# Fitting an antibody to a loop and strand of a DUF3343 protein

A glutamate on a short loop between two strands, with several heavy-chain residues gathered around it, marks this site on a DUF3343 domain-containing protein from Clostridiaceae. The binder is an antibody Fv, numbered sequentially along each chain. The structures are models, so read every binding effect as computed rather than measured.

Target sequence: MEEFYLLTFKNTHDAIGCEKLLKEKKLMLQIMPTPTSMTKSCGISIKVSKESIEEIKALINRNELSVKVIYLYIERQFTVINIDK

Starting design: VH: DVQLQESGPSLVKPSQTLSLTCSVTGDSSRERSWSWIRKFPGNRLEYMGYVTYSGSANYNPSLKSRISITRDTSKNQYYLDLNSVTTEDTATYYCANYRLDYWGQGTLVTVSA VL: DIVLTQSPATLSVTPGNSVSLSCRASQSVYNMLHWYQQKSHESPRLLIKYASDRESGIPSRFRGRGRGTRFRLSINSVETEDFGMYFCQQSYFLPATFGGGTKLEIK

Folding the sequences together gives this model.
Amino acid sequence: MEEFYLLTFKNTHDAIGCEKLLKEKKLMLQIMPTPTSMTKSCGISIKVSKESIEEIKALINRNELSVKVIYLYIERQFTVINIDK
Amino acid sequence: DVQLQESGPSLVKPSQTLSLTCSVTGDSSRERSWSWIRKFPGNRLEYMGYVTYSGSANYNPSLKSRISITRDTSKNQYYLDLNSVTTEDTATYYCANYRLDYWGQGTLVTVSA
Amino acid sequence: DIVLTQSPATLSVTPGNSVSLSCRASQSVYNMLHWYQQKSHESPRLLIKYASDRESGIPSRFRGRGRGTRFRLSINSVETEDFGMYFCQQSYFLPATFGGGTKLEIK
């Protein structure tokens, strides 16, 4: 049963910056093509584990990452989650 | 091929905790995450939250400080606890799978002094 | 939270006539809008998923359409078994939210 988060970006620069920072912090990530249903997003997305999401939210709140949308994937469905500081 | 049944008290006093059980039977091999929904008098439906196979839970922010959704996978049972209830929590409570295509029959819970 | 506004609140119809129910979202939910029927003393029943995909076992007289913020459920040639409540529900944003419902009743 697969449960993960998907980070999407407004441009490639932000995606590359996110990949670099997550690697520096040794957080698990997987680069993926952005699903076609997620329009107005850069074609590069980053899959992260549920264990990393709170740290990633903190990085976003400190403006260390620029993420367009965080999606939660469970039961074969993506759902937008709110980024509350 | 999946059946859900809610059980628990039909009457709860204000300030107490409302506790309900969802029992899942049939072939649940494709459905591993479960939701609670309630329907108020006047036909307003409110999504309360879910629990996943791994035990992660997520709650409607309007209920976050009062709600707990847990599971016992060995019994194939899923639990709703709603603390500090008021008469505004009077509703029919449903359990369902995460995608909301299988629903239990619902149980009416009245909160009254 | 995403508000779903259903109209009309009540729709009276003679069996055999066709009807159309409206659901409007406060912001785009893309195609992640679903329709449910709830008859008296029953639990909600999924009719249409993802705006237009009929659930298995749902008669072809039920048809959904829409994307973004405006959605419709059509029932062609209403049958007596169709009377009851109809709800839309969005699954694009957490928490999932439901519309206020349309009551379909016999004229």

## The light chain along the target strand

The first step puts leucine in place of light-chain Tyr30 and isoleucine in place of light-chain Phe93, and is predicted to improve binding. Isoleucine rests against target Val80 as phenylalanine did, while leucine only grazes the surface. Heavy-chain Glu31 gains a salt bridge to target Arg76, possibly offsetting light-chain Tyr92's lost contacts with target Tyr71. Both substitutions stay, and each step builds on, and is compared with, the best design so far.

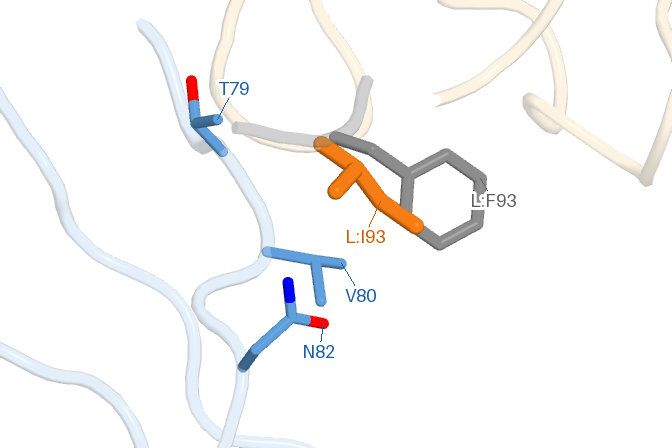
Isoleucine (orange) in place of light-chain Phe93 (gray), beside target Thr79, Val80 and Asn82 (blue). Each close-up shows one of several predicted models, with close polar atoms joined by dashes; the discussion ignores those that don't recur across predictions.

Serine in place of heavy-chain Thr52, with lysine in place of light-chain Ile93, is also predicted to improve binding. Serine hydrogen-bonds to target Glu3, where threonine only packed, and lysine still meets target Val80, presumably through its hydrocarbon stem. Both are kept.

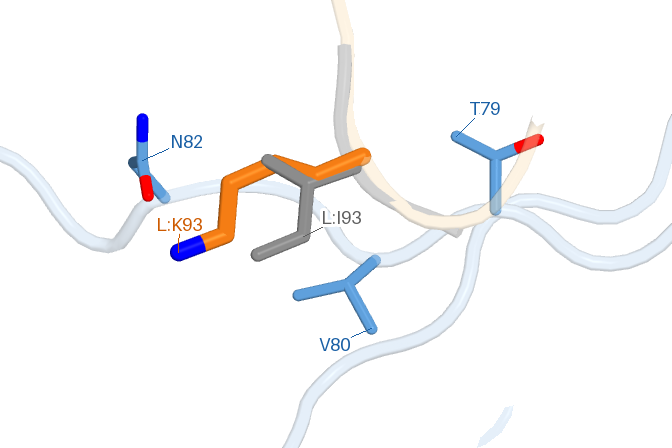
Lysine in place of light-chain Ile93, near target Val80 and Asn82.

Next come arginine in place of light-chain Ser91 and tryptophan in place of light-chain Tyr92, which are predicted to impair binding greatly. Tryptophan adds packing against target Tyr71, but arginine loses serine's backbone hydrogen bond to target Thr79, and the salt bridge to target Arg76 disappears.

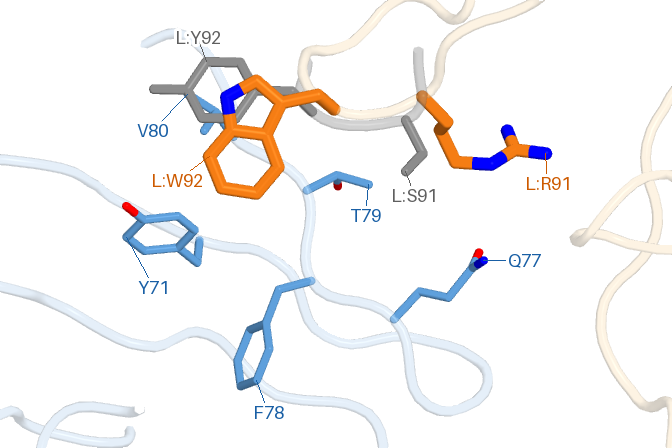
New light-chain Arg91 and Trp92 beside target Tyr71, Thr79 and Val80.

Asparagine in place of heavy-chain Ser33, with threonine in place of light-chain Leu94, is predicted to impair binding sharply. Asparagine adds contact with target Ile74, and threonine still touches target Thr79. The cost may lie elsewhere, as the heavy chain loses its hydrogen bond and salt bridge to target Arg76.

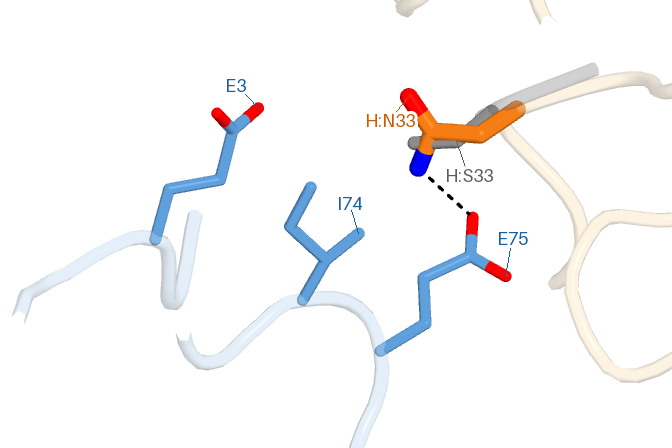
Asparagine in place of heavy-chain Ser33, near target Ile74 and Glu75.

## The heavy chain around target Ile74 and Glu75

Lysine in place of heavy-chain Arg99 and phenylalanine in place of light-chain Ala96 are together predicted to improve binding. Arginine sat near target Arg76, a like charge, whereas lysine lies against target Glu75 and hydrogen-bonds to its backbone, plausibly a better home for a positive group. Phenylalanine only brushes target Gln77 and Thr79. Both carry forward, even though the salt bridge to target Arg76 is lost here too.

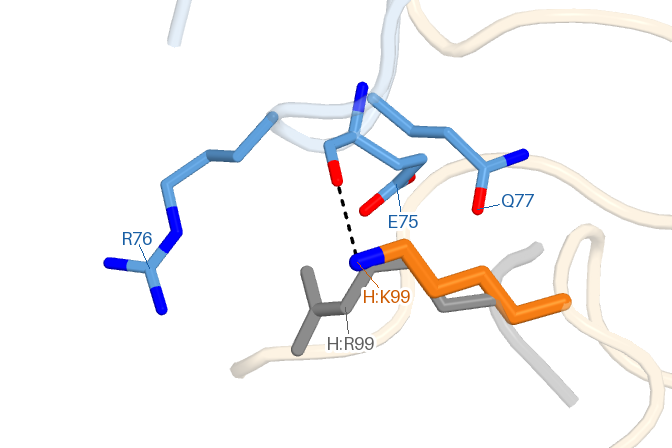
Lysine in place of heavy-chain Arg99, beside target Glu75, Arg76 and Gln77.

The next step combines tryptophan in place of heavy-chain Tyr50, arginine in place of heavy-chain Ser54 and tyrosine in place of light-chain Met32, and is predicted to impair binding severely. Tryptophan still covers target Leu72 and Ile74. However, serine's side-chain hydrogen bonds to target Glu3 and Lys50 vanish, as does methionine's contact with target Gln77.

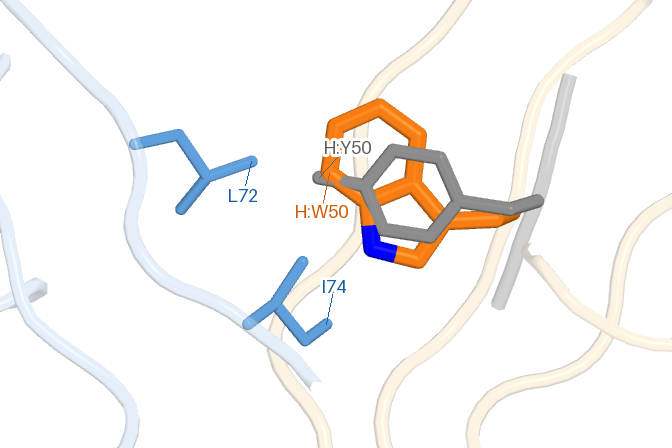
Tryptophan in place of heavy-chain Tyr50, beside target Leu72 and Ile74.

With asparagine in place of heavy-chain Ser33 and leucine in place of heavy-chain Tyr98, the prediction is impaired binding. Both newcomers touch target Ile74 and Glu75, but heavy-chain Lys99 loses its hydrogen bond to that loop and its contact with target Gln77.

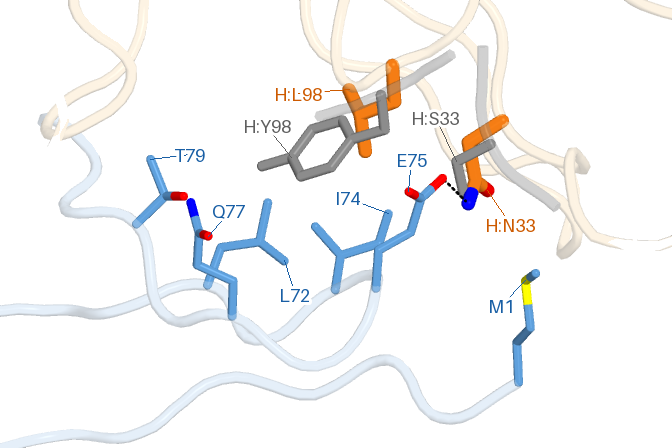
New heavy-chain Asn33 and Leu98 near target Ile74, Glu75 and Gln77.

Isoleucine in place of heavy-chain Tyr98, plus arginine in place of light-chain Ser91, is predicted to impair binding greatly. Isoleucine preserves tyrosine's contacts, yet heavy-chain Lys99 lets go of target Glu75 and Gln77. Arginine bonds to target Gln77 but again gives up the backbone bond to target Thr79.

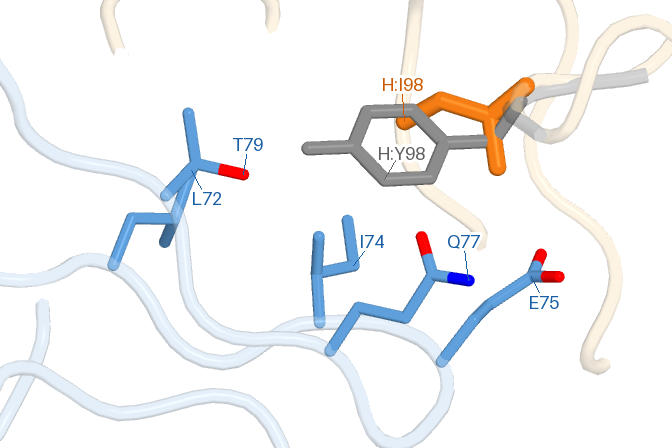
Isoleucine in place of heavy-chain Tyr98, beside target Ile74 and Glu75.

Methionine in place of heavy-chain Tyr98 and tryptophan in place of light-chain Tyr92 are likewise predicted to impair binding heavily. Tryptophan reaches target Tyr71, while methionine keeps target Ile74 and drops Glu75. Heavy-chain Lys99 disengages once more, suggesting that the neighboring tyrosine helps position it.

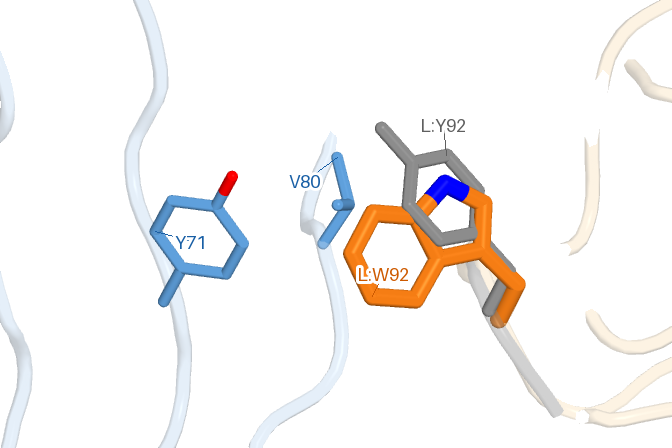
Tryptophan in place of light-chain Tyr92, beside target Tyr71 and Val80.

## The central loop and its flanking surfaces

Putting aspartate in place of light-chain Leu94 and leucine in place of light-chain Phe96 is predicted to impair binding severely. The original leucine lay against target Thr79, where a carboxylate might be costly to bury. That remains a guess, because this complex cannot be modeled reliably.

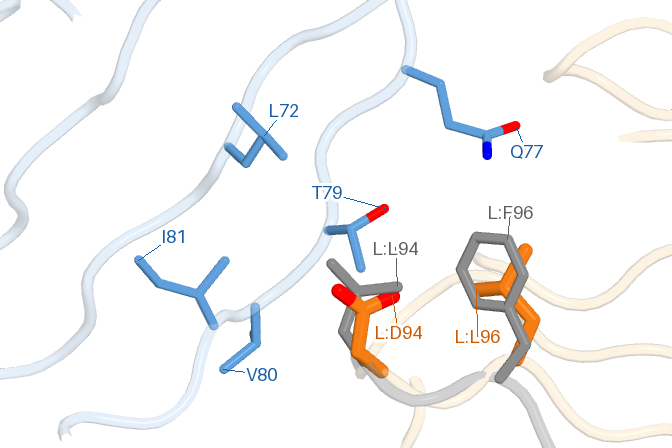
New light-chain Asp94 and Leu96, shown with target Gln77, Thr79 and Val80.

Valine in place of heavy-chain Tyr50, histidine in place of heavy-chain Ser52 and tyrosine in place of light-chain Lys93 are predicted to impair binding greatly. Valine, probably too short, loses the hydrophobic contact with target Leu72 and Ile74, although histidine now touches the latter. Lysine's hydrogen bond to target Asn82 also goes.

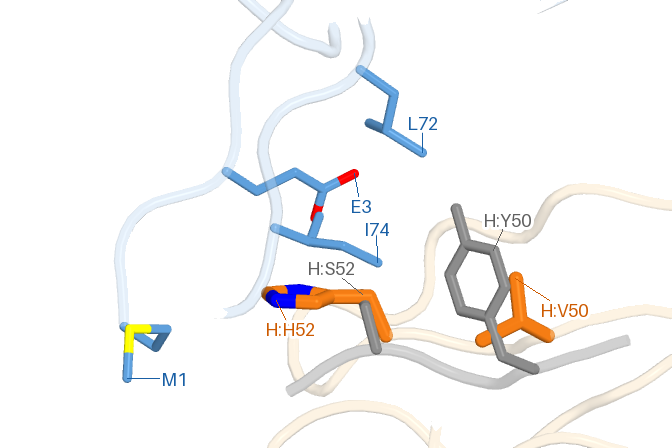
New heavy-chain Val50 and His52 near target Glu3, Leu72 and Ile74.

For tyrosine in place of heavy-chain Arg32 and lysine in place of heavy-chain Ser33, the prediction is sharply impaired binding. Serine's backbone bonded to target Glu75, and lysine may crowd that close approach, but the variant's placement is too uncertain to tell.

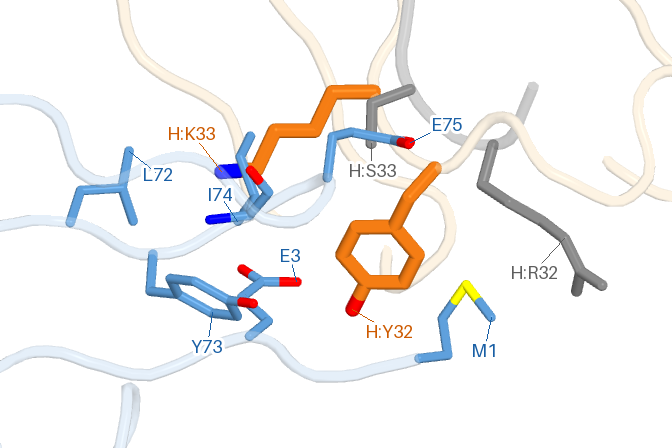
New heavy-chain Tyr32 and Lys33, laid onto the earlier design's pose, near target Ile74 and Glu75.

Glycine in place of heavy-chain Lys99, with leucine in place of light-chain Tyr50, is predicted to impair binding. Glycine has no side chain to hold target Glu75, and leucine lacks the hydroxyl that bonded to target Gln77. New hydrogen bonds elsewhere apparently fail to compensate.

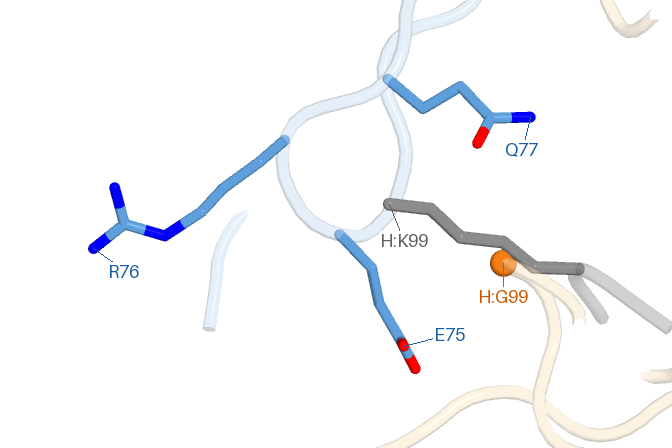
Glycine in place of heavy-chain Lys99, near target Glu75 and Gln77.

## From the rim to the center

Lysine in place of heavy-chain Glu31 and glutamate in place of light-chain Leu30 are predicted to improve binding, and both stay. The contacts don't explain why: before and after, the heavy-chain position has no lasting partner and the light-chain one merely skims target Ser37.

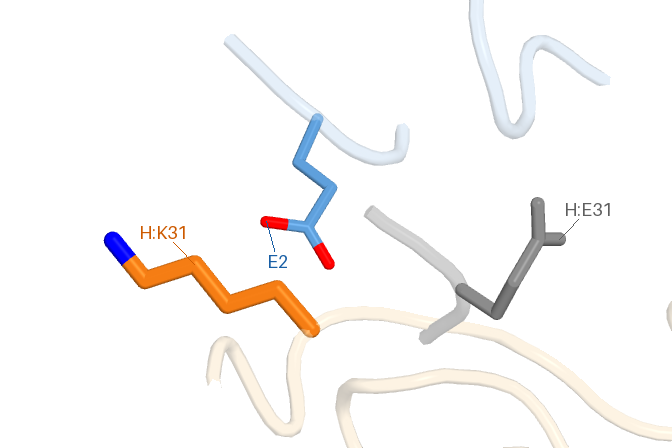
Lysine in place of heavy-chain Glu31 near target Glu2, with the old binder laid onto the new pose.

A step with isoleucine in place of heavy-chain Ala57, tyrosine in place of heavy-chain Asn58 and asparagine in place of light-chain Glu30 is predicted to improve binding further. None contacts the target firmly, so the benefit may be indirect: heavy-chain Ser56 now hydrogen-bonds to target Lys50, and light-chain Ser91 to target Gln77. All three are retained.

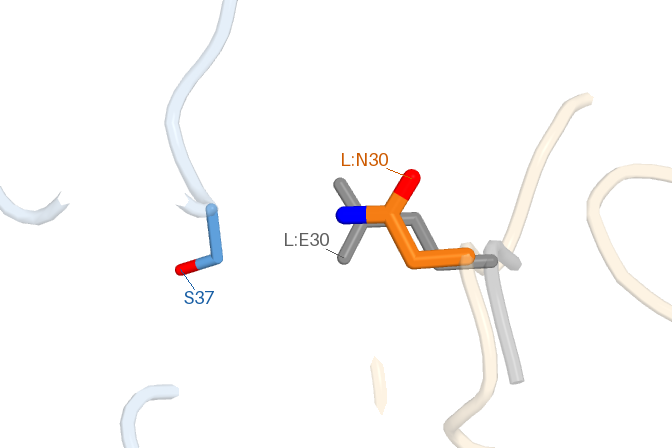
Asparagine in place of light-chain Glu30, beside target Ser37.

Leucine in place of heavy-chain Ser33, with lysine in place of light-chain Ser91, is predicted to impair binding severely. Leucine gains packing against target Ile74 and Glu75, but lysine forfeits the hydrogen bonds to target Gln77 and Thr79. Heavy-chain Ser52 and Ser54 also release target Glu3.

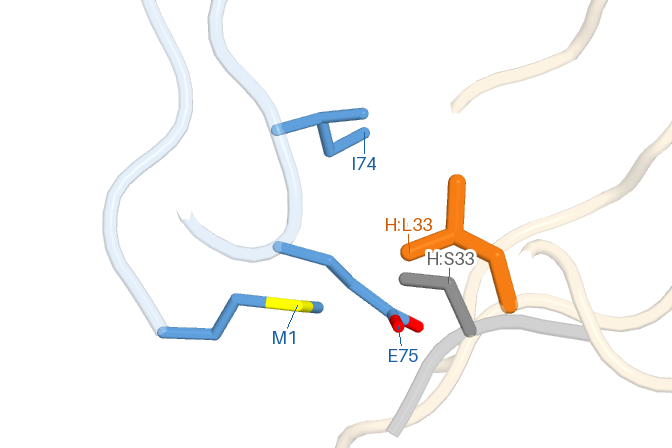
Leucine in place of heavy-chain Ser33, near target Ile74 and Glu75.

Threonine in place of heavy-chain Ser52, isoleucine in place of light-chain Leu94 and arginine in place of light-chain Phe96 are predicted to impair binding greatly. Threonine and isoleucine both add packing, yet light-chain Met32 and Ser91 lose target Gln77, and heavy-chain Tyr50 loses target Leu72. Arginine finds no acidic target partner, which may add a penalty.

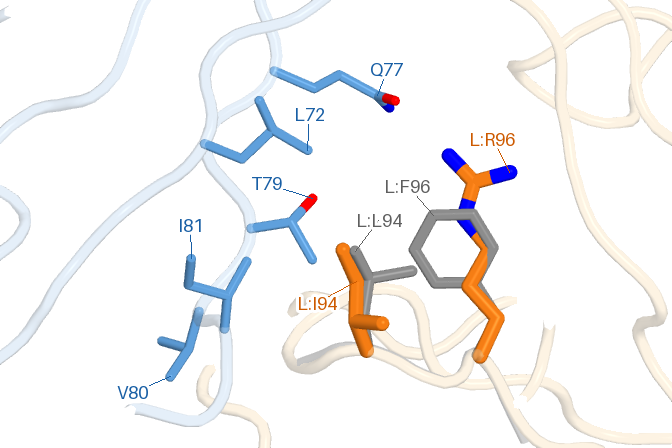
New light-chain Ile94 and Arg96 near target Gln77, Thr79 and Ile81.

## The whole interface

The overall best comes from the fifteenth step and is predicted to bind far better than the starting design. It carries heavy-chain Lys31, Ser52, Ile57, Tyr58 and Lys99, with light-chain Asn30, Lys93 and Phe96.

Final design: VH: DVQLQESGPSLVKPSQTLSLTCSVTGDSSRKRSWSWIRKFPGNRLEYMGYVSYSGSIYYNPSLKSRISITRDTSKNQYYLDLNSVTTEDTATYYCANYKLDYWGQGTLVTVSA VL: DIVLTQSPATLSVTPGNSVSLSCRASQSVNNMLHWYQQKSHESPRLLIKYASDRESGIPSRFRGRGRGTRFRLSINSVETEDFGMYFCQQSYKLPFTFGGGTKLEIK

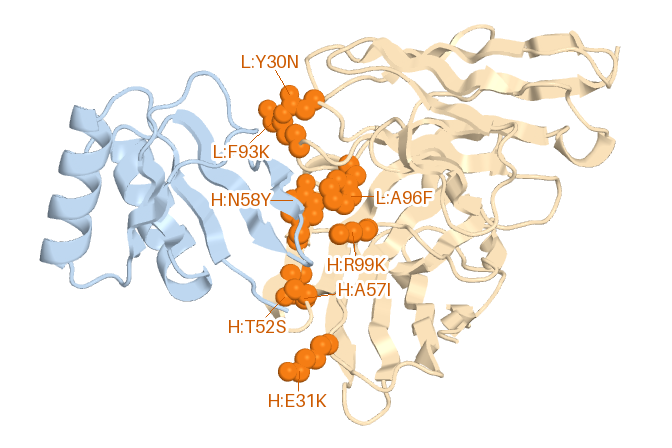
The final complex, with the target pale blue, the binder pale orange and side chains changed from the start as orange spheres.

Substitutions always came in groups, so individual preferences are inferences. On the heavy chain, the predictions favor aromatic Tyr50 and Tyr98 over target Leu72, Ile74 and Glu75, and Lys99 reaching the backbone of target Glu75. They also favor small hydroxyl side chains at heavy-chain 52, 54 and 56, facing target Glu3 and Lys50.

On the light chain, they favor Met32 for packing and Tyr50 and Ser91 for hydrogen bonding around target Gln77. Light-chain Tyr92 and Leu94 pair their backbones with target Val80, while light-chain Lys93 offers both a nonpolar stem and a polar tip for target Asn82.

Avoid enlarging heavy-chain Ser33, replacing heavy-chain Tyr98 with a nonaromatic residue, or putting a long positive side chain at light-chain 91. Extra packing often came with poorer predicted binding, so preserve the hydrogen bonds to target Glu75, Gln77 and Thr79 before adding bulk.